# Replacements in a minibinder against a RelE/ParE family toxin

The target was a type II toxin-antitoxin system RelE/ParE family toxin from Duganella vulcania.

Target sequence: MIVRWSRAAEKSFGDTLRRIHQQDPGTSQLILQRVHRALAVLVIQPGVGTPIPGTHIRRFVIPRTGHYIDYRVVDGELLISKWMRQTRKRKN

Starting binder: SLEEIEKMLEKLNKEDLSLFILVALNMIEQYDENGGGYSSYFDSEEIEEEVKKGSKEEALEFIKKFMKENKEFFEKHKELLEQAAERLLEEQ

Predicted complex (target, then binder):
Amino acid sequence: MIVRWSRAAEKSFGDTLRRIHQQDPGTSQLILQRVHRALAVLVIQPGVGTPIPGTHIRRFVIPRTGHYIDYRVVDGELLISKWMRQTRKRKN
Amino acid sequence: SLEEIEKMLEKLNKEDLSLFILVALNMIEQYDENGGGYSSYFDSEEIEEEVKKGSKEEALEFIKKFMKENKEFFEKHKELLEQAAERLLEEQ
């Protein structure tokens, strides 16, 4: 399955990596590795992400990156439409 | 039942066993990020490394034990996990 990024998502991801690299190059490298591992998972089973109700979009929180992606499968390809910083959740 | 998954896992090579457990671990982490409460009990990168270290037989036994310890989750998501195993088999 081919992975494609929207222009907006690719820019957002690149901006995140560049910003983090300036502060901690080792952390930027770990994030890139974790994203590649997440994409390998999603290519095998795109159903891993959580469906966003009322859409064809799923959300996958990428472990240990503080970010999530939104994606959908279109014509057998994985299309990533969003890279976003995760908002901290409170659990009681 | 989980027997169908285990039967397919016995046919996977070592690399694909590692990918299968990675899919399952990420499913658990996504479930936890949405209020499921599972991911705080394991380190997915550590578990992946344990599967990679061993022989095929050791990896298979580890994954079977992990499935048994998390039986409720694996049964709830059985269809998606079966599809993942099937796709890995087709690519071998």

All structures and binding effects were computed rather than measured.

## Asp16 to Asn, Asp43 to Ser

Changing binder aspartate 16 to asparagine and aspartate 43 to serine tightened predicted binding. Position 16 made no steady contact either way, while Ser43 gave up a salt bridge to target Arg64, and binder Glu45 lost one to target Arg34. These contacts did not explain the gain. The variant became the running best.

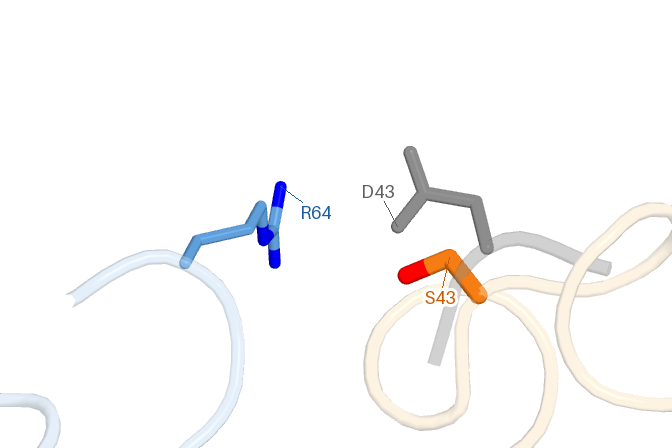
Aspartate 43 to serine near target Arg64, with the old side chain gray, the new orange and the target blue. In every panel, a dashed line is a polar contact in that particular model; only those that persist from model to model count as bonds in the text.

## Glu45 to Lys, Leu80 to Tyr, Gln83 to Phe

Consider binder glutamate 45 to lysine, leucine 80 to tyrosine and glutamine 83 to phenylalanine. Predicted affinity fell far below the running best, and no reliable pose emerged. Lysine may have repelled Glu45's former partner, target Arg64, and the rings may have crowded target Gln45.

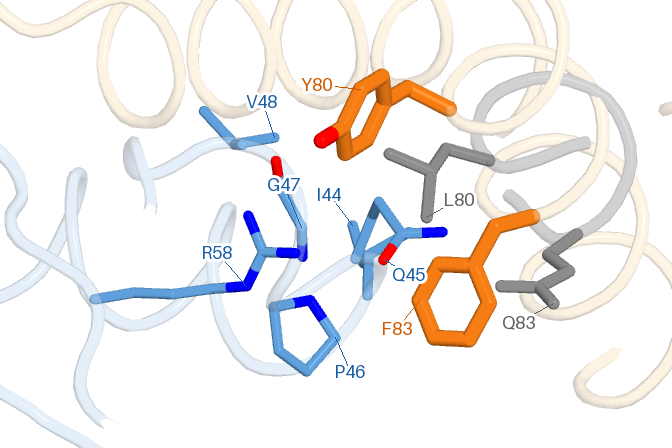
Leucine 80 to tyrosine and glutamine 83 to phenylalanine, overlaid on the earlier pose near target Gln45 and Gly47.

## Met27 to Ala, Leu80 to Met

Next came binder methionine 27 to alanine and leucine 80 to methionine. Modelled affinity improved, and both were kept. Ala27 still touched target Val48, and Met80 preserved the backbone hydrogen bond to target Gln45, which gained contacts with binder Ala84 and Arg87. The helices may have settled more snugly.

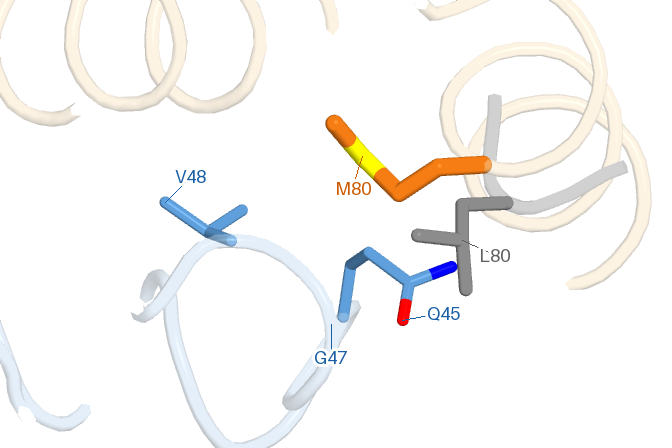
Leucine 80 to methionine beside target Gln45, Gly47 and Val48.

## Asn26 to Ala, Ser43 to Asp, Lys64 to Leu

With binder asparagine 26 to alanine, serine 43 to aspartate and lysine 64 to leucine, predicted binding went up. Ala26 kept the contacts with target Val41 and Phe60, a greasy patch that plausibly preferred a methyl to an amide. Binder Asp43 and Glu45 regained their bridges to target Arg64 and Arg34, respectively, while Leu64 stayed off the interface. All three were carried forward, their separate contributions unresolved.

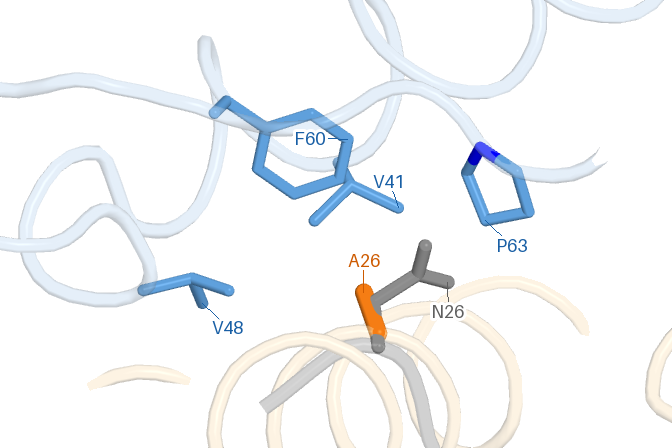
Asparagine 26 to alanine beside target Val41 and Phe60.

## Ser39 to Ala, Ser44 to Ala

Introduced into the running best, serine 39 to alanine and serine 44 to alanine produced no net change in computed binding. Neither position steadily engaged the target before or after, and neither replacement was kept.

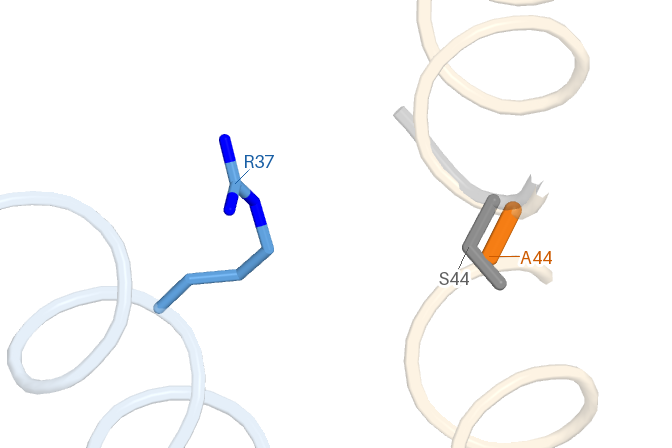
Serine 44 to alanine near target Arg37.

## Glu33 to Asp, Asp43 to His, Ala84 to Ile

The predicted effect of binder glutamate 33 to aspartate, aspartate 43 to histidine and alanine 84 to isoleucine was a large reduction in binding. The shorter Asp33 no longer reached target Val61, and His43 only grazed target Arg64. Ile84 pressed against target Gln45, but the pose shifted, and binder Gln30 lost its hydrogen bond to the target backbone.

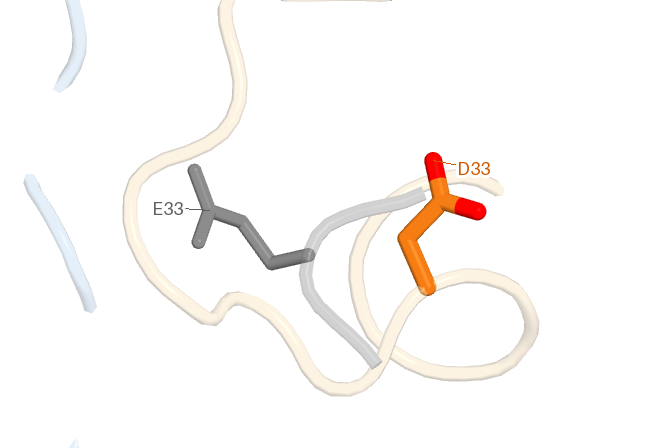
Glutamate 33 to aspartate, with the old binder overlaid on the new pose.

## Asp43 to Trp, Arg87 to Ser, Leu88 to Val

Put simply, binder aspartate 43 to tryptophan, arginine 87 to serine and leucine 88 to valine made predicted binding much weaker. In a shifted pose, Trp43 lay against target Arg34, Arg37, Ala38 and Pro63 instead of bridging to Arg64. The smaller Ser87 and Val88 largely let go of target Ile44, and the new packing apparently could not compensate.

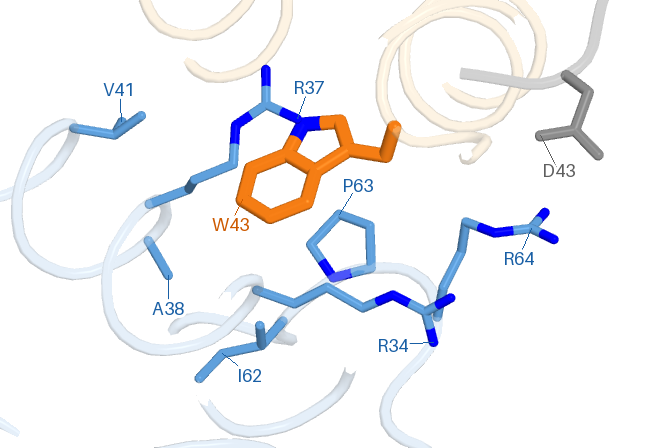
Aspartate 43 to tryptophan near target Arg34, Arg37 and Arg64, with the old binder overlaid on the new pose.

## Arg87 to Ser, Leu88 to Phe

Take binder arginine 87 to serine with leucine 88 to phenylalanine. Relative to the running best, expected affinity dropped sharply. Phe88 still contacted target Ile44, but Ser87 lost the hydrogen bonds to that residue's backbone and to target Gln45. Both Ser87 variants fared badly, suggesting that arginine's reach mattered, although position 88 changed each time too.

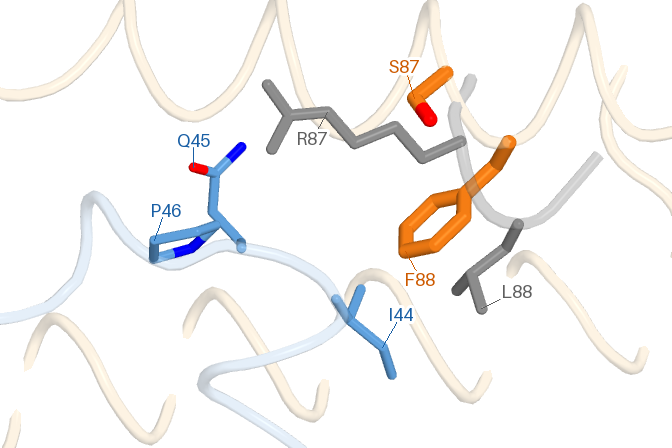
Arginine 87 to serine and leucine 88 to phenylalanine beside target Ile44 and Gln45.

## Tyr31 to Arg, Ser44 to Ala

Then came binder tyrosine 31 to arginine and serine 44 to alanine. Predicted affinity held about level, so the running best stood. Unlike the tyrosine, Arg31 hydrogen-bonded to the backbone of target Gly47 and Val48, but it approached the like-charged target Arg58, possibly cancelling the benefit. Ala44 made no lasting contact.

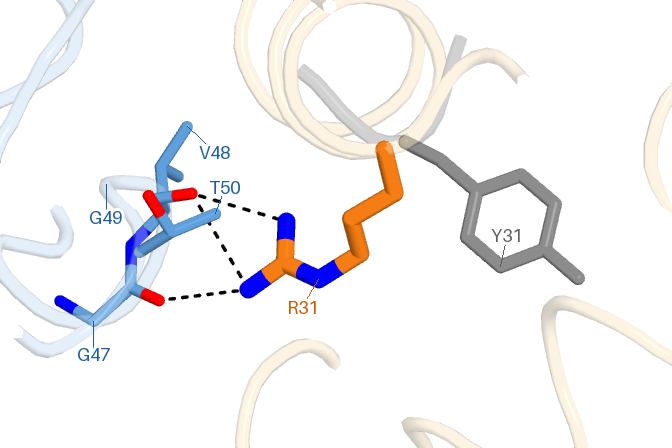
Tyrosine 31 to arginine near target Gly47 and Val48.

## Gln30 to Arg, Glu45 to Pro

With binder glutamine 30 to arginine and glutamate 45 to proline, computed binding went down steeply. Arg30 left target Phe60 and Val61 for Val48, Gly49 and Thr50, close to the positive Arg58. Pro45 lost the bridges to target Arg34 and Arg64, and the pose moved. Either replacement could have been responsible.

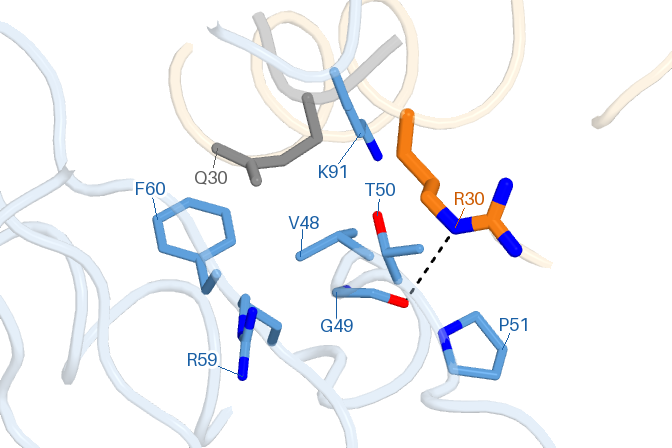
Glutamine 30 to arginine among target Val48, Gly49, Thr50 and Phe60.

## Asn16 to Asp, Ala26 to Asp, Glu33 to Gly

In the running best, asparagine 16 to aspartate, alanine 26 to aspartate and glutamate 33 to glycine produced a predicted loss in binding. Asp16 remained out of contact. Asp26 lost target Val41 and set a charge against target Phe60, probably at a desolvation cost. Gly33 had no side chain to meet target Val61.

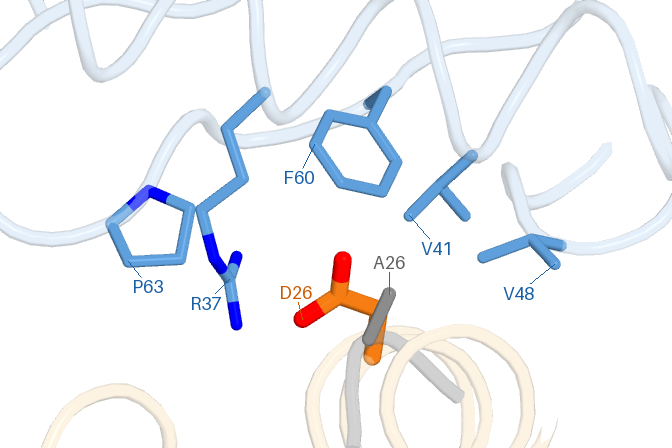
Alanine 26 to aspartate near target Val41 and Phe60.

## Leu25 to Trp, Ser44 to Gln

The modelled effect of binder leucine 25 to tryptophan and serine 44 to glutamine on binding was roughly neutral. Position 25 still had no steady partner, and Gln44 merely brushed target Arg37 and Pro63. The extra bulk apparently added little, and neither replacement was retained.

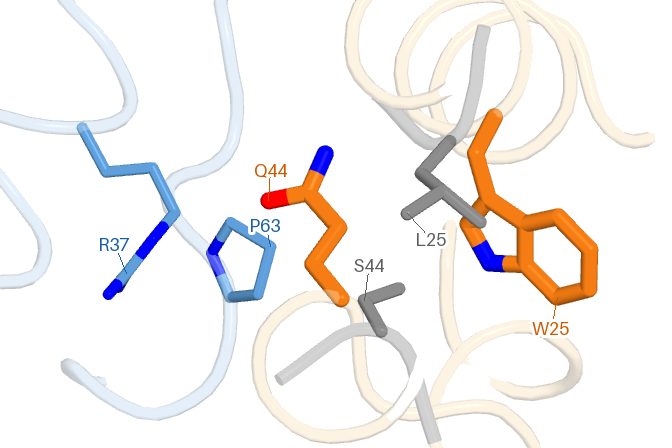
Serine 44 to glutamine and leucine 25 to tryptophan, with target Arg37 and Pro63.

## Ala26 to Val, Glu45 to Asn

Changing alanine 26 to valine and glutamate 45 to asparagine was predicted to make the binder stick less tightly. Val26 still met target Val41 and Phe60. The neutral Asn45, however, lost the bridges to target Arg34 and Arg64, and binder Asp43 lost its bridge too, making the missing charge the likelier cause.

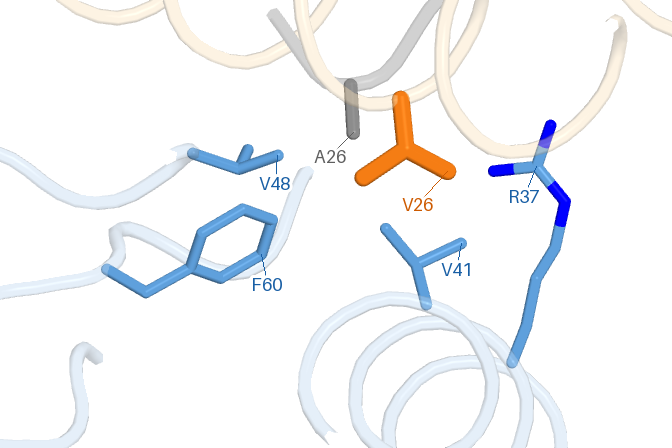
Alanine 26 to valine beside target Val41 and Phe60.

## Leu19 to Ile, Glu29 to Ser

Consider binder leucine 19 to isoleucine and glutamate 29 to serine. Predicted affinity was essentially unchanged, and the running best stayed. Their respective contacts with target Ile44 and Pro63 became glancing, suggesting that close packing at these binder positions was dispensable.

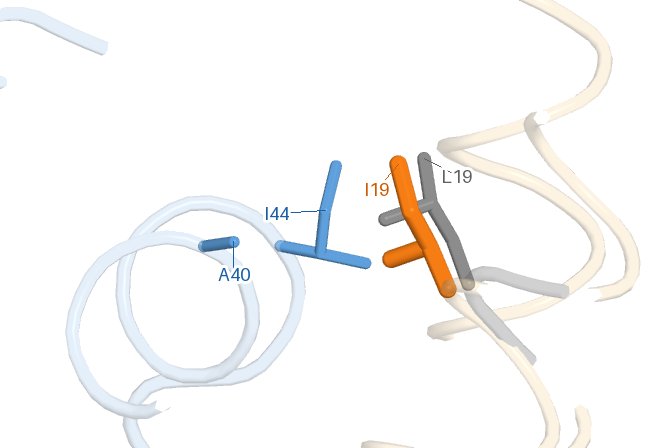
Leucine 19 to isoleucine near target Ala40 and Ile44.

## Leu19 to Met, Leu22 to Tyr

Binder leucine 19 to methionine and leucine 22 to tyrosine followed. Computed affinity worsened. Met19 traded target Ile44 for Ala40, while Tyr22 stayed on target Arg37. Binder Ala26 lost touch with target Val41, so the new side chains may have propped the helix away.

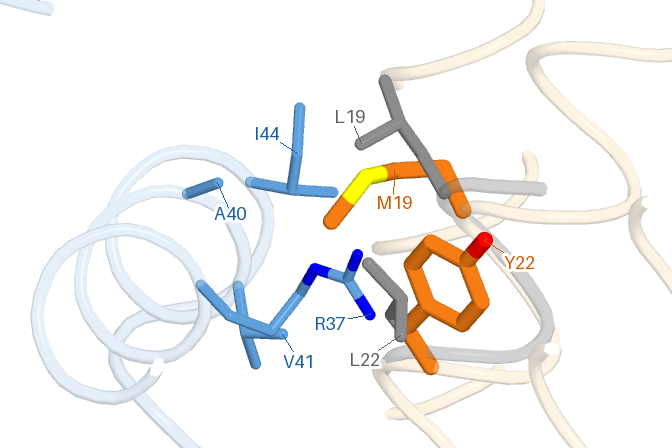
Leucine 19 to methionine and leucine 22 to tyrosine near target Arg37, Ala40 and Ile44.

## Glu29 to Arg, Asp43 to Asn

With binder glutamate 29 to arginine and aspartate 43 to asparagine, predicted binding went down. Arg29 still rested on target Pro63, but Asn43 lost the bridge to target Arg64, and binder Glu45 lost target Arg34. A less negative surface probably suited these arginines poorly.

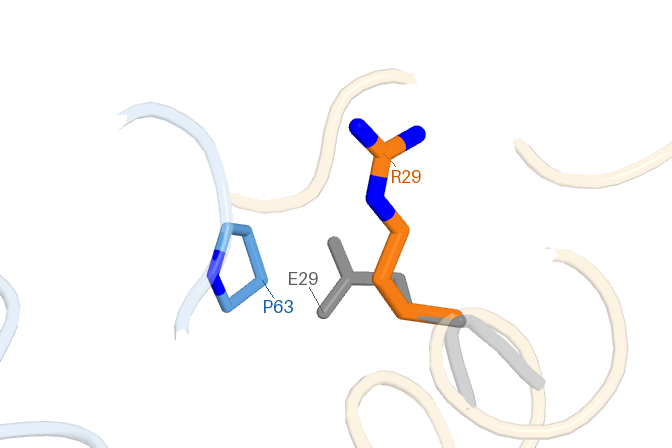
Glutamate 29 to arginine beside target Pro63.

## The overall best and what this target wants

The fourth variant was the overall best, with a confidently modelled interface and far better predicted binding than the start. It differed from the starting binder by Asn16, Ala26, Ala27, Leu64 and Met80.

Final binder: SLEEIEKMLEKLNKENLSLFILVALAAIEQYDENGGGYSSYFDSEEIEEEVKKGSKEEALEFILKFMKENKEFFEKHKEMLEQAAERLLEEQ

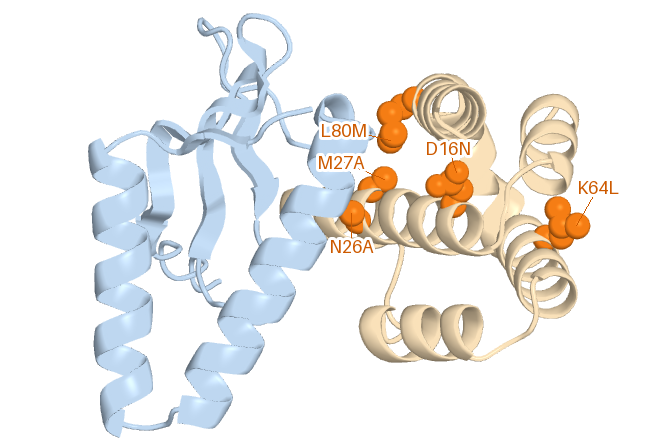
The final complex, with the target pale blue, the binder pale orange and changed side chains as orange spheres.

The predictions favored a nonpolar centre, with binder Val23 and a small Ala26 over target Val41 and its neighbours, Met80 on target Gln45 and Val48, and Leu88 on target Ile44. Around it, they favored long polar side chains: binder Gln30 and Glu33 at target Val61, Gln83 at target Gln45, and Arg87 reaching the backbone of target Ile44.

They also favored acids facing target Arg34, Arg37 and Arg64, supplied by binder Asp43, Glu45 and Glu48. The case for Asp43 was mixed, since one variant improved without it.

Changes to avoid included a charge at binder position 26, arginine at 30, shorter side chains at 33 or 87, and loss of the acid at 45. Because every variant combined replacements, each of these preferences remained an inference.